# Reviewing a nanobody interface on a MobA/VirD2-like nuclease domain

The target is a MobA/VirD2-like nuclease domain-containing protein from Enterobacterales; the chain shown may be one domain of it. The binder is a 118-residue nanobody (VHH).

Target sequence: MKGMQKIKRGKSFAGVAQYALKPGAHHKCDPVVIGGNMLGDSALELVAEFDRSKQLRPDVQKPIWHNSLRLPQGESLTNEQWKRIADDYMKRMGFGDTHLRCYVLHDDQAGQHIHIIVVV

Starting binder sequence: QVQLVESGGGLVRPGGSLRLSCAASGSEHEFFGMGWYRQAPGKQRELVARIFLGDIINYADSVKGRFTISRDNAKNAVYLQMNSLKPEDTAVYYCNAYDFFGDPYDYWGQGTQVTVSS

Modelled complex:
């Protein structure tokens, strides 16, 4: 299995959220938000949430981190199991509880993976 | 370079026990998943057990209740306690680890033979 995405900085939140929630030709089903501390279930809702949080400190730039964790073809986890893995990943990477984050599950021909999007 | 080294295989009678160990070297971070696959002669390799971060564990149905997987995160090590062994457990057992950021995504050990025979 190849092609795991690396963490990327400098992308806009809107761009990353739209990318992660975009239906694709290789997906078995639509991407779905399965966890994190944001309330939105769509790219539009997540962007609105991010914009509201930005209004609290408009003078502070907040870089976006994006990573993808992939399972091999033929293995799968429940949404609850994925959420627990992603929550543990956030702790080990040193992100605090107040960093906004959402986890978007994909299931494609190469297997399951999640996108972890974090506002630093 | 990441290297996975298995140990603990061998010959055992039916009903016996073995403990497999696998340690990873050359990685500065913990893997999000570590586990064991096995391959019997003429058969496809199959998942035996995998442990993920957050202590999420998957077992193959054929080993549930007999095998126990555990890990030591500080050592990047994974262990498989195999009890009540049966002849159908005979196989080469391979350690496997999934990296968060690596290319390749996964690493494999060289394998350790487990033989269960009268």
């Amino acid at each position: 299995m190849k092609g795991m995405q690396k963490i990327k900085r400098g992308k806009s939140f809107a761009g990353v959220a739209q990318y992660a929630l975009k239906p694709g030709a290789h997906h078995k089903c639509d991407p779905v938000v399965i966890g994190g501390n944001m309330l939105g279930d769509s790219a539009l809702e997540l962007v609105a949430e991010f914009d509201r949080s930005k209004q609290l400190r408009p003078d502070v730039q907040k870089p976006i981190w994006h990573n993808s964790l992939r399972l091999p073809q033929g293995e799968s986890l429940t949404n609850e199991q994925w959420k627990r893995i992603a929550d543990d990943y956030m702790k080990r990477m040193g992100f605090g509880d107040t960093h906004l984050r959402c986890y978007v599950l994909h299931d494609d021909q190469a297997g399951q993976h999640i996108h972890i999007i974090v506002v630093v | 370079q990441v290297q996975l080294v298995e140990s603990g295989g061998g010959l055992v009678r039916p009903g016996g026990s073995l403990r497999l160990s696998c340690a990873a070297s050359g990685s500065e971070h913990e893997f999000f998943g570590m586990g064991w696959y096995r391959q019997a002669p003429g058969k496809q390799r199959e998942l035996v057990a995998r442990i993920f971060l957050g202590d999420i564990i998957n077992y193959a149905d054929s080993v549930k209740g007999r095998f126990t997987i555990s890990r030591d995160n500080a050592k990047n090590a994974v262990y498989l306690q195999m009890n009540s062994l049966k002849p159908e457990d005979t196989a080469v057992y391979y350690c496997n680890a999934y990296d968060f950021f690596g290319d390749p995504y996964d690493y494999w050990g060289q394998g350790t033979q487990v033989t269960v025979s009268s």

Numbering runs sequentially along each chain, so the CDR positions here need not match a standard antibody scheme. Structures and outcomes alike are computed, not measured: they are what a structure prediction model expects, and real binding may differ.

The site on the target has three parts. One helical face presents Gln81, Arg84, Ile85, Asp88, Tyr89, Arg92 and Met93, mixing charge with greasy surface. Beside it, strand residues Asn67 to Leu71 offer both polar and hydrophobic contacts. Around the edge lie the loop residues Lys2, Gly3, Pro72, Glu75 and Leu77.

In the starting model, binder CDR2 covers the helix. Phe52 sits against target Leu71, Leu77 and Ile85, Leu53 lies by Asp88 and Arg92, and Ile56 rests on Gln81, Arg84 and Ile85. Two salt bridges flank this patch: binder Glu30 with target Arg92, and binder Arg50 with target Glu75. CDR3 covers the strands and loops through Tyr98, Phe100 and Tyr105.

Each round below makes one or two replacements in the current lead, which at first is the starting design.

## Round 1: F100V + Y105L

Both replacements are in CDR3, and both exchange an aromatic ring for a smaller aliphatic side chain. Phe100 touches target Leu69 and Tyr89, while Tyr105 lies against Lys2, Gly3 and Arg70.

What F100V + Y105L does to predicted binding is weaken it, by a large margin, so the starting design remains the current lead. The model settles on no reliable placement for the variant, so its new contacts can't be read. One plausible contributor is the lost ring at 105, which offers a broad surface to the loop and to Arg70. The round can't separate the two positions.

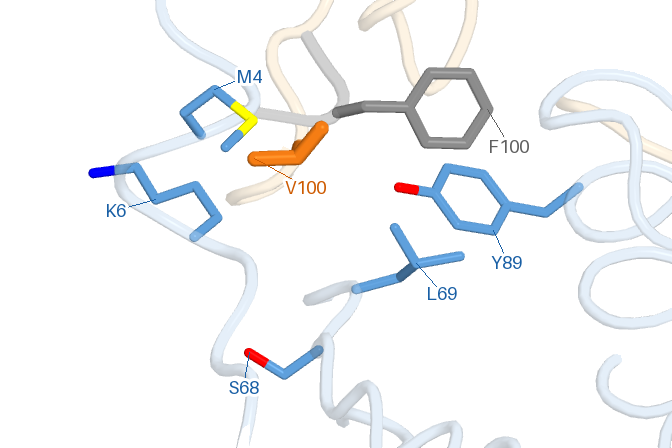
Close-up of F100V, with the old side chain in gray, the new one in orange and target residues Met4, Lys6, Ser68, Leu69 and Tyr89 in blue. Throughout, dashed lines are the polar contacts of just the one model drawn; the text goes by what most predictions agree on, which may be fewer bonds.

## Round 2: L53R + I56Y

These replacements are in CDR2, over the target helix. Leu53 contacts Asp88 and Arg92; Ile56 contacts Gln81, Arg84 and Ile85.

If the binder is given L53R + I56Y, it will likely bind the target far worse, and the current lead stands. Again the predicted pose is too uncertain to yield contacts. Arginine at 53 would bring positive charge toward target Arg92, a likely source of repulsion, although Asp88 is also close by. How much Tyr56 contributes is unknown.

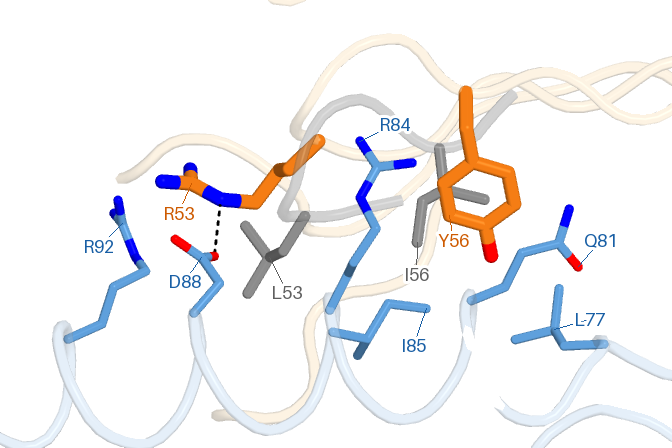
Close-up of I56Y and L53R beside target residues Leu77, Gln81, Arg84, Ile85, Asp88 and Arg92.

## Round 3: I56N

This round changes position 56 alone. Ile56 lies against target Gln81, Arg84 and Ile85, and asparagine puts a polar amide in its place.

The I56N variant, modelled in complex with the target, is seemingly a weaker binder, by a plain margin. The current lead is unchanged. The model gives no dependable position for Asn56, but the likely reason is that a polar side chain is a poor substitute for a hydrophobic one next to Ile85.

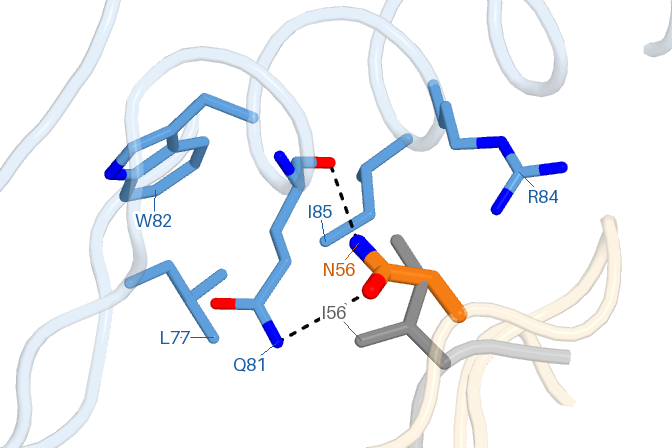
Close-up of I56N beside target residues Leu77, Gln81, Trp82, Arg84 and Ile85.

## Round 4: Y98K + Y105R

Two CDR3 tyrosines become positively charged. Tyr98 touches target Pro72, and Tyr105 touches Lys2, Gly3 and Arg70.

When Y98K + Y105R is modelled, the complex with the target is predicted to be destabilized, plainly though not drastically. The current lead carries on. No trustworthy contacts emerge for either new side chain. A reasonable inference is that Arg105 meets like charge at Lys2 and Arg70, while the effect of Lys98 can't be told apart.

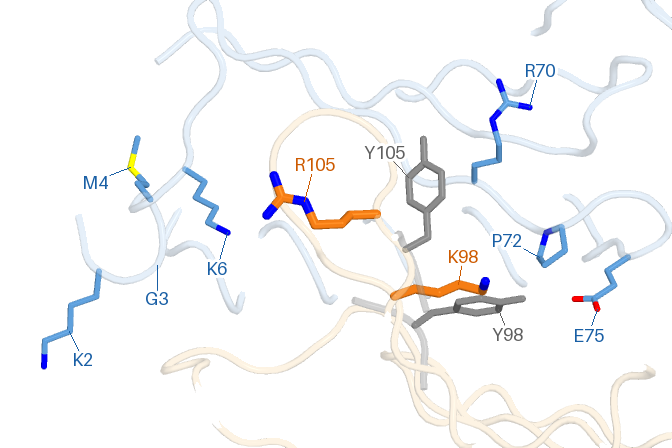
Close-up of Y105R and Y98K beside target residues Lys2, Gly3, Met4, Lys6, Arg70, Pro72 and Glu75.

## Round 5: N58Y

Asn58 stands at the far end of CDR2, where it only grazes target Ser76, Leu77 and Gln81. The replacement puts a large aromatic side chain there.

All told, the N58Y variant is predicted to bind the target more weakly, by a plain margin, and the current lead holds. The new pose is unreliable, so the contacts don't explain the result. Tyrosine's much greater size is a possible cause, but only that.

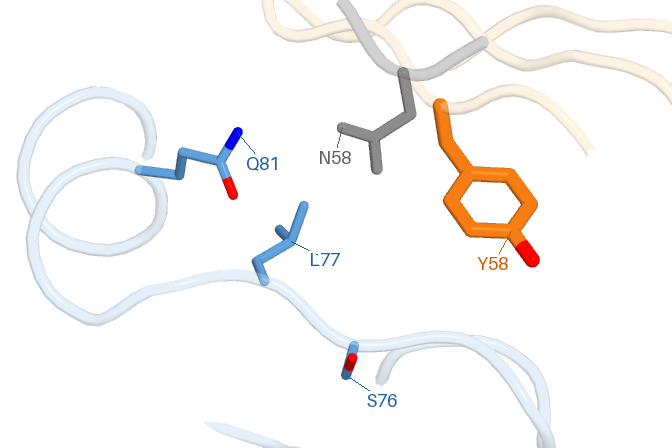
Close-up of N58Y beside target residues Ser76, Leu77 and Gln81.

## Round 6: I56V

Position 56 is changed alone once more. Ile56 sits on target Gln81, Arg84 and Ile85, and valine is a slightly smaller side chain that is still hydrophobic.

With I56V in place, the binder is now predicted to bind the target more readily, by a plain margin, and the variant becomes the current lead. Val56 keeps all three contacts. Elsewhere, Leu53 gains target Tyr89, while Phe32 gives up Leu71 and Phe100 gives up Leu69. Valine probably fits this spot more easily while staying hydrophobic, though the contacts alone don't prove it.

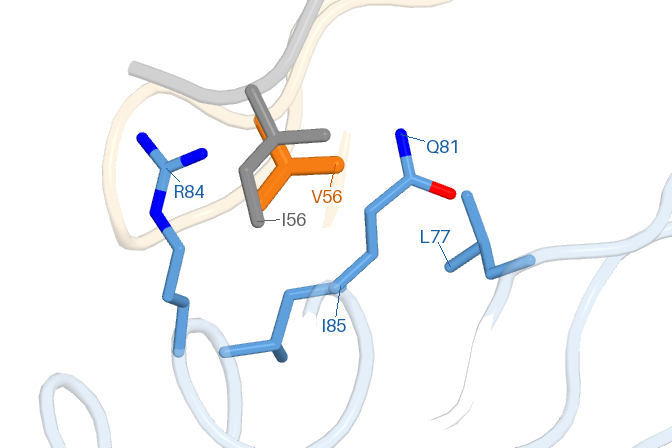
Close-up of I56V beside target residues Leu77, Gln81, Arg84 and Ile85.

## Round 7: F52N + D55I

Both replacements are in CDR2. Phe52 fills the space between target Leu71, Leu77 and Ile85; Asp55 just brushes Arg84.

What F52N + D55I does to binding is weaken it severely, according to the model, so the I56V design remains the current lead. The variant's placement is too uncertain to read. The likeliest problem is a polar asparagine facing three hydrophobic target residues, but the change at 55 may also contribute.

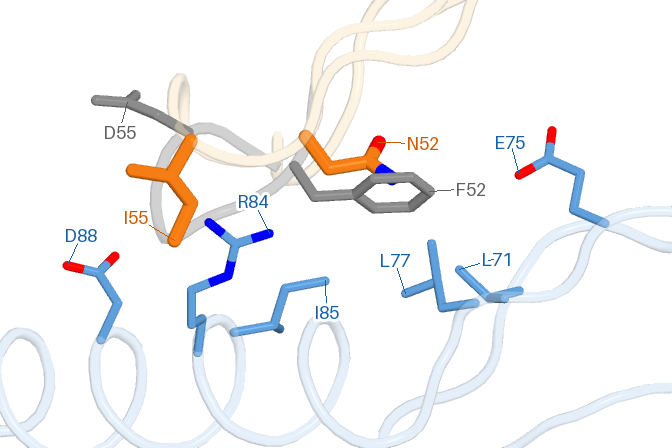
Close-up of F52N and D55I beside target residues Leu71, Glu75, Leu77, Arg84, Ile85 and Asp88.

## Round 8: L53Y + F100Q

One replacement is in CDR2 and the other in CDR3. Leu53 touches target Asp88, Tyr89 and Arg92, and Phe100 now touches only Tyr89.

If the binder is given L53Y + F100Q, it will likely bind the target far better, and this variant becomes the current lead. Tyr53 keeps the same three neighbors, while Gln100 makes only light contact with Asn67, Ser68, Leu69, Tyr89 and Met93. Val56 gains Leu77, and the Tyr98 side chain hydrogen-bonds to the backbone of Arg70. Tyrosine, both aromatic and polar, plausibly suits the mixed surface at 53, but the round doesn't show which replacement matters more.

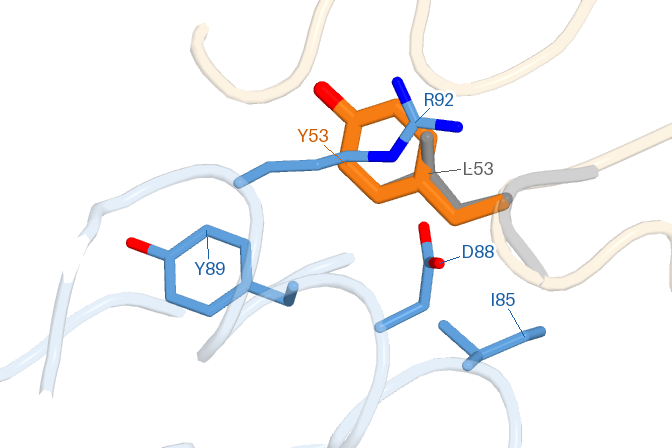
Close-up of L53Y beside target residues Ile85, Asp88, Tyr89 and Arg92.

## Round 9: F52R

Phe52 is replaced on its own. It still lies against target Leu71, Leu77 and Ile85, and arginine brings length and positive charge.

The F52R variant, modelled in complex with the target, is seemingly a weaker binder, by a plain margin; the current lead stays. Arg52 forms a salt bridge with Glu75 and keeps Leu71 and Ile85, but loses Leu77. There are gains elsewhere too: Tyr53 reaches Ile85, Phe101 reaches Met93, and the Asp55 backbone hydrogen-bonds to Arg84. Leu47 loses Glu75. The new salt bridge apparently doesn't repay placing a charge among hydrophobic residues.

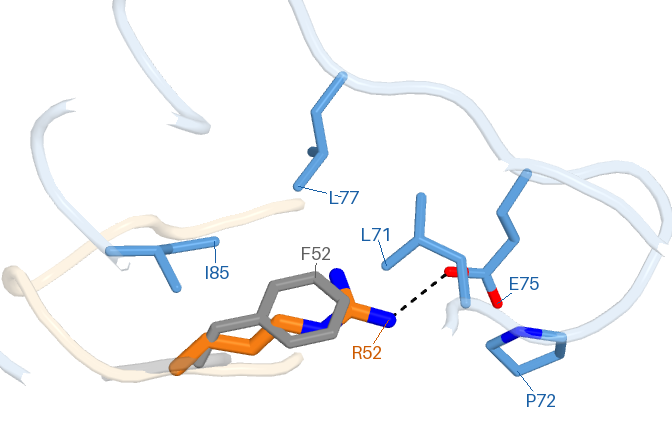
Close-up of F52R beside target residues Leu71, Pro72, Glu75, Leu77 and Ile85.

## Round 10: V56L + N58R

Two CDR2 positions change. Val56 contacts target Leu77, Gln81, Arg84 and Ile85, and Asn58 now hydrogen-bonds to Glu75.

When V56L + N58R is modelled, the complex is predicted to be strongly destabilized, and the current lead remains. Leu56 keeps only Gln81 and Ile85. Arg58 loses the hydrogen bond and merely skims Leu77 and Gln81. One strain is relieved, as binder Arg71 no longer sits near target Arg92. The lost contacts at 56 and 58 together are the likely cause; neither can be blamed alone.

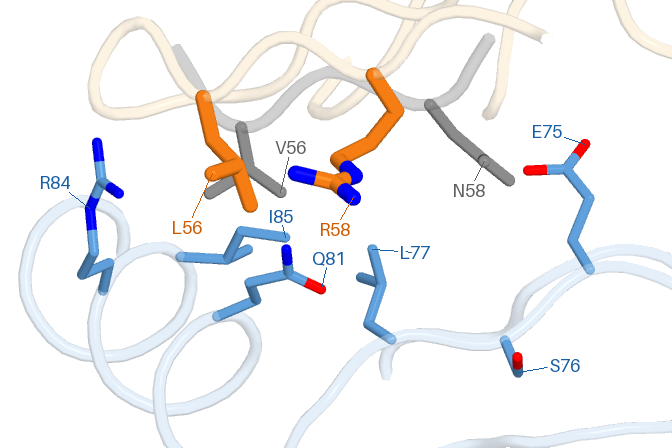
Close-up of V56L and N58R beside target residues Glu75, Ser76, Leu77, Gln81, Arg84 and Ile85.

## Round 11: G54F + N58V

Gly54, in CDR2, hydrogen-bonds to target Asp88 through its backbone. Asn58 hydrogen-bonds to Glu75. The replacements are both hydrophobic.

All told, the G54F + N58V variant is predicted to bind the target more weakly, by a plain margin, and the current lead is kept. Phe54 covers Asp88 and Arg92, but Tyr53 loses Asp88 and Tyr89, and Val56 loses Leu77. Val58 has only light contact with Ser76, Leu77 and Gln81. Gln100 gains Arg70. The bulky Phe54 seems to crowd out Tyr53, and the hydrogen bond lost at 58 may add to the cost.

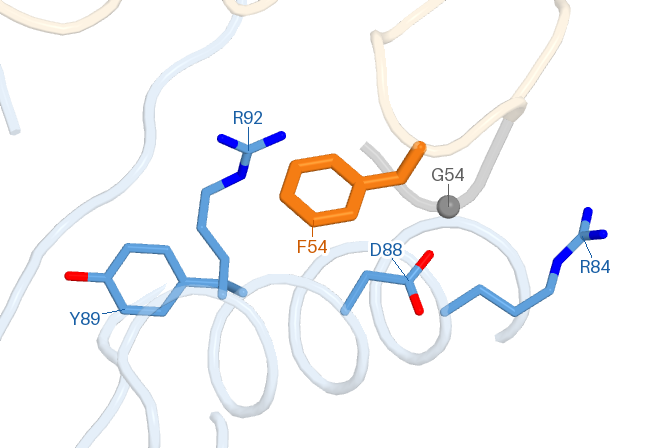
Close-up of G54F beside target residues Arg84, Asp88, Tyr89 and Arg92.

## Round 12: Y53M + G54N

These are neighboring CDR2 positions. Tyr53 touches target Asp88, Tyr89 and Arg92, and the Gly54 backbone hydrogen-bonds to Asp88.

With Y53M + G54N, the binder is now predicted to bind the target far less readily, so the current lead stands. Met53 holds on to Arg92 alone. The Asn54 side chain hydrogen-bonds to the backbone of Arg84 and touches Ile85 and Asp88, while Val56 loses Leu77. Methionine's lack of an aromatic ring is a likely factor, though the change at 54 is not excluded.

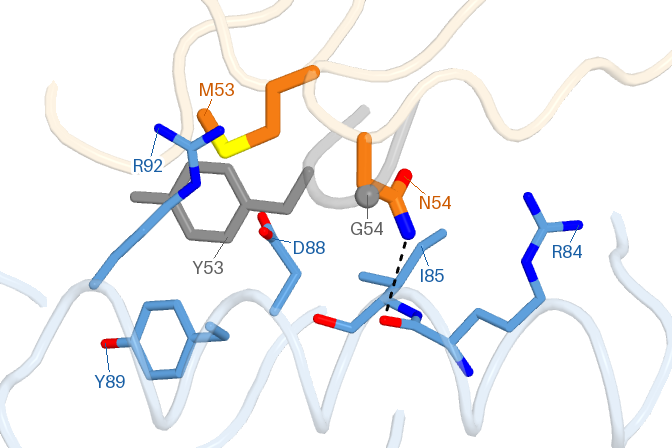
Close-up of Y53M and G54N beside target residues Arg84, Ile85, Asp88, Tyr89 and Arg92.

## Round 13: Y53K + G54L

The same two positions change again. Tyr53 contacts target Asp88, Tyr89 and Arg92; Gly54 makes its backbone hydrogen bond to Asp88.

What Y53K + G54L does to predicted binding is weaken it greatly, and the current lead persists. Lys53 ends up near Arg92, where like charges should repel. Leu54 touches Arg84 and Asp88, with its backbone bonded to Arg84. The Asn58 side chain bonds to the backbone of Ser76, and Tyr98 gains Arg70, but Phe32 loses Leu69 and Val56 loses both Leu77 and Arg84.

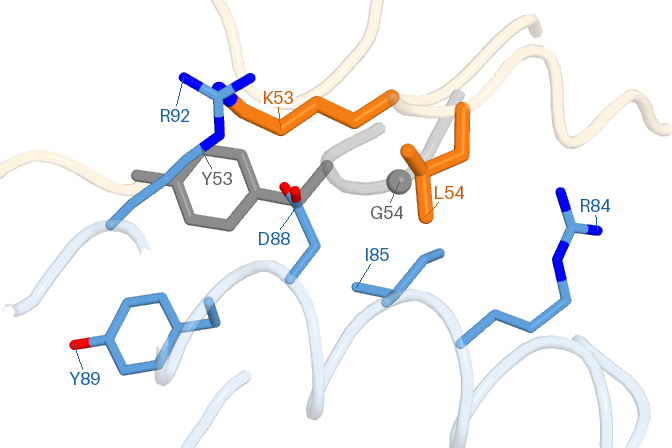
Close-up of Y53K and G54L beside target residues Arg84, Ile85, Asp88, Tyr89 and Arg92.

## Round 14: Y105W + D106E

Two adjacent CDR3 positions change. In the current lead, Tyr105 touches target Pro72, and Asp106 has no steady contact with the target.

If the binder is given Y105W + D106E, it will likely bind the target better, by a plain margin, and the variant becomes the current lead. Trp105 spans Arg70, Leu71 and Pro72, while Glu106 only grazes Pro72. His29 gains Lys2, Tyr53 gains Ile85, and the Gln100 backbone hydrogen-bonds to Asn67. In exchange, Phe32 loses Ile85, Leu47 loses Glu75 and Val56 loses Leu77. Tryptophan's larger aromatic surface is the likelier reason, but the pair is untested apart.

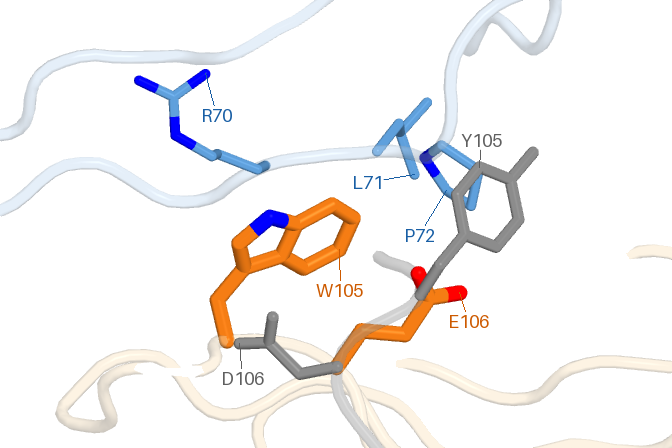
Close-up of Y105W and D106E, with the old binder laid onto the new pose, beside target residues Arg70, Leu71 and Pro72.

## Round 15: Y53G + V56A

Both replacements trim CDR2. Tyr53 contacts target Ile85, Asp88, Tyr89 and Arg92, and Val56 contacts Gln81, Arg84 and Ile85.

The Y53G + V56A variant, modelled in complex with the target, is seemingly a much weaker binder, and the current lead stays put. Gly53 hardly reaches Arg84, Ile85 and Asp88; Ala56 keeps Gln81 and Ile85. The whole pose shifts: Phe32 regains Ile85, and Leu47 and Arg50 press on Glu75, but His29 loses Lys2, Tyr37 loses its hydrogen bond to Glu75, and Gly54 loses its bond to Asp88. The lost side-chain surface probably loosens the hold on the helix.

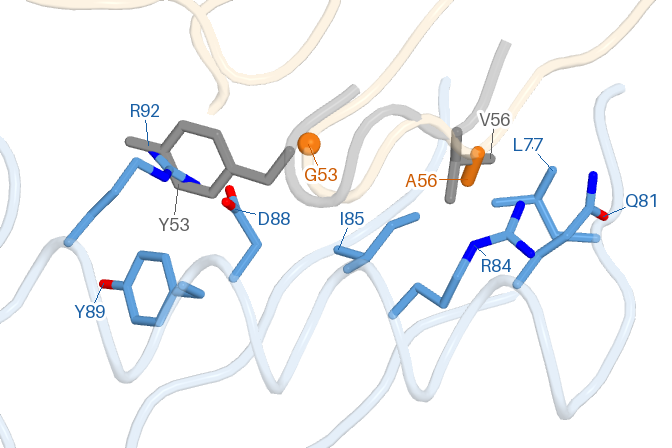
Close-up of V56A and Y53G beside target residues Leu77, Gln81, Arg84, Ile85, Asp88, Tyr89 and Arg92.

## Round 16: G54D + D55N

These positions work through their backbones. Gly54 hydrogen-bonds to target Arg84 and Asp88, and Asp55 to Arg84.

When G54D + D55N is modelled, the complex is predicted to be strongly destabilized, leaving the current lead in place. No reliable pose results. Aspartate at 54 would put negative charge near target Asp88, a likely source of repulsion; the part played by Asn55 is unclear.

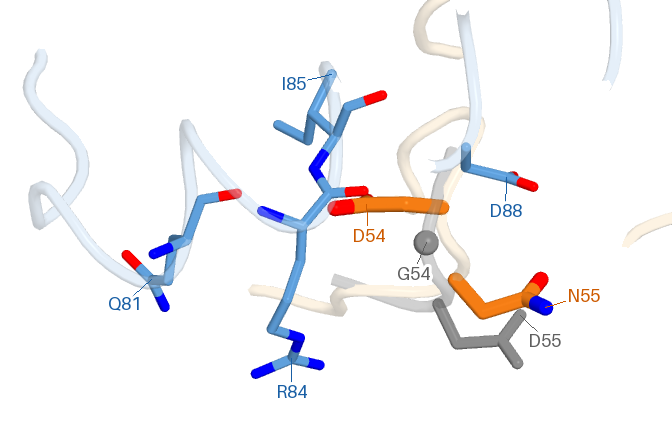
Close-up of G54D and D55N, with the variant laid onto the earlier design's pose, beside target residues Gln81, Arg84, Ile85 and Asp88.

## Round 17: F52P

Phe52 is again replaced alone. It lies against target Leu71, Leu77 and Ile85, and proline is smaller and has no aromatic ring.

All told, the F52P variant is predicted to bind the target far more weakly, and the current lead is retained. The model offers no dependable contacts, but losing the broad aromatic surface is a likely reason.

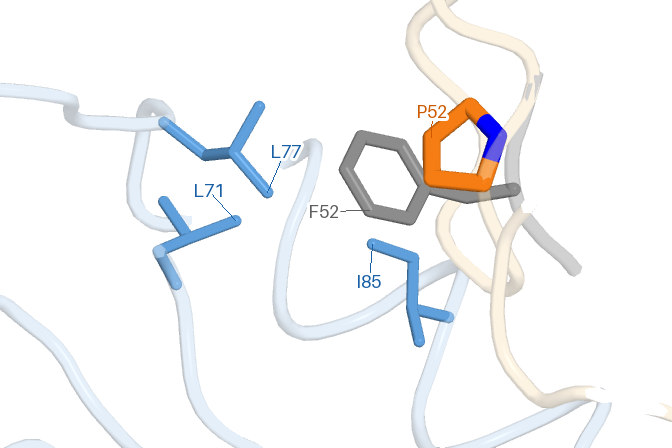
Close-up of F52P, with the variant laid onto the earlier design's pose, beside target residues Leu71, Leu77 and Ile85.

## The final design

The best design overall is the lead from round 14. It carries L53Y, I56V, F100Q, Y105W and D106E, and is predicted to bind far better than the starting design, with a confidently modelled interface.

Final binder sequence: QVQLVESGGGLVRPGGSLRLSCAASGSEHEFFGMGWYRQAPGKQRELVARIFYGDVINYADSVKGRFTISRDNAKNAVYLQMNSLKPEDTAVYYCNAYDQFGDPWEYWGQGTQVTVSS

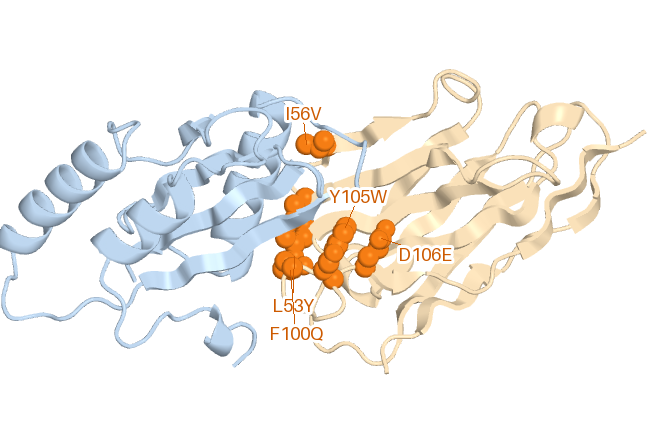
The whole final complex, with the target in pale blue, the binder in pale orange and the side chains that differ from the start as orange spheres.

## What this target wants from a binder

The predictions favor a CDR2 that covers the helix with a specific side chain at each position. Position 52 should stay phenylalanine, against Leu71, Leu77 and Ile85: arginine and proline each do worse alone, and asparagine does worse in a pair. Position 56 favors a compact hydrophobic residue. Valine beats isoleucine and asparagine loses, both in single replacements, while leucine and alanine fail only in pairs.

Position 53 appears to favor tyrosine, beside Ile85, Asp88, Tyr89 and Arg92. Arginine, lysine, methionine and glycine all do worse there, but always with a partner change, and positive charge near Arg92 looks especially risky. Glycine is best kept at 54, where its backbone bonds to Arg84 and Asp88; all four replacements tried fare worse, each in a pair. Asparagine is also the safer choice at 58, since tyrosine loses alone and arginine and valine lose in pairs.

In CDR3, position 105 seems to want a large aromatic residue against Arg70, Leu71 and Pro72, and the predictions caution against leucine or arginine there. Glutamine at 100 and glutamate at 106 belong to successful pairs, so their own value is unsettled. Around this core, the predictions support keeping the salt bridges from Glu30 to Arg92 and from Arg50 to Glu75, though neither is tested by replacement.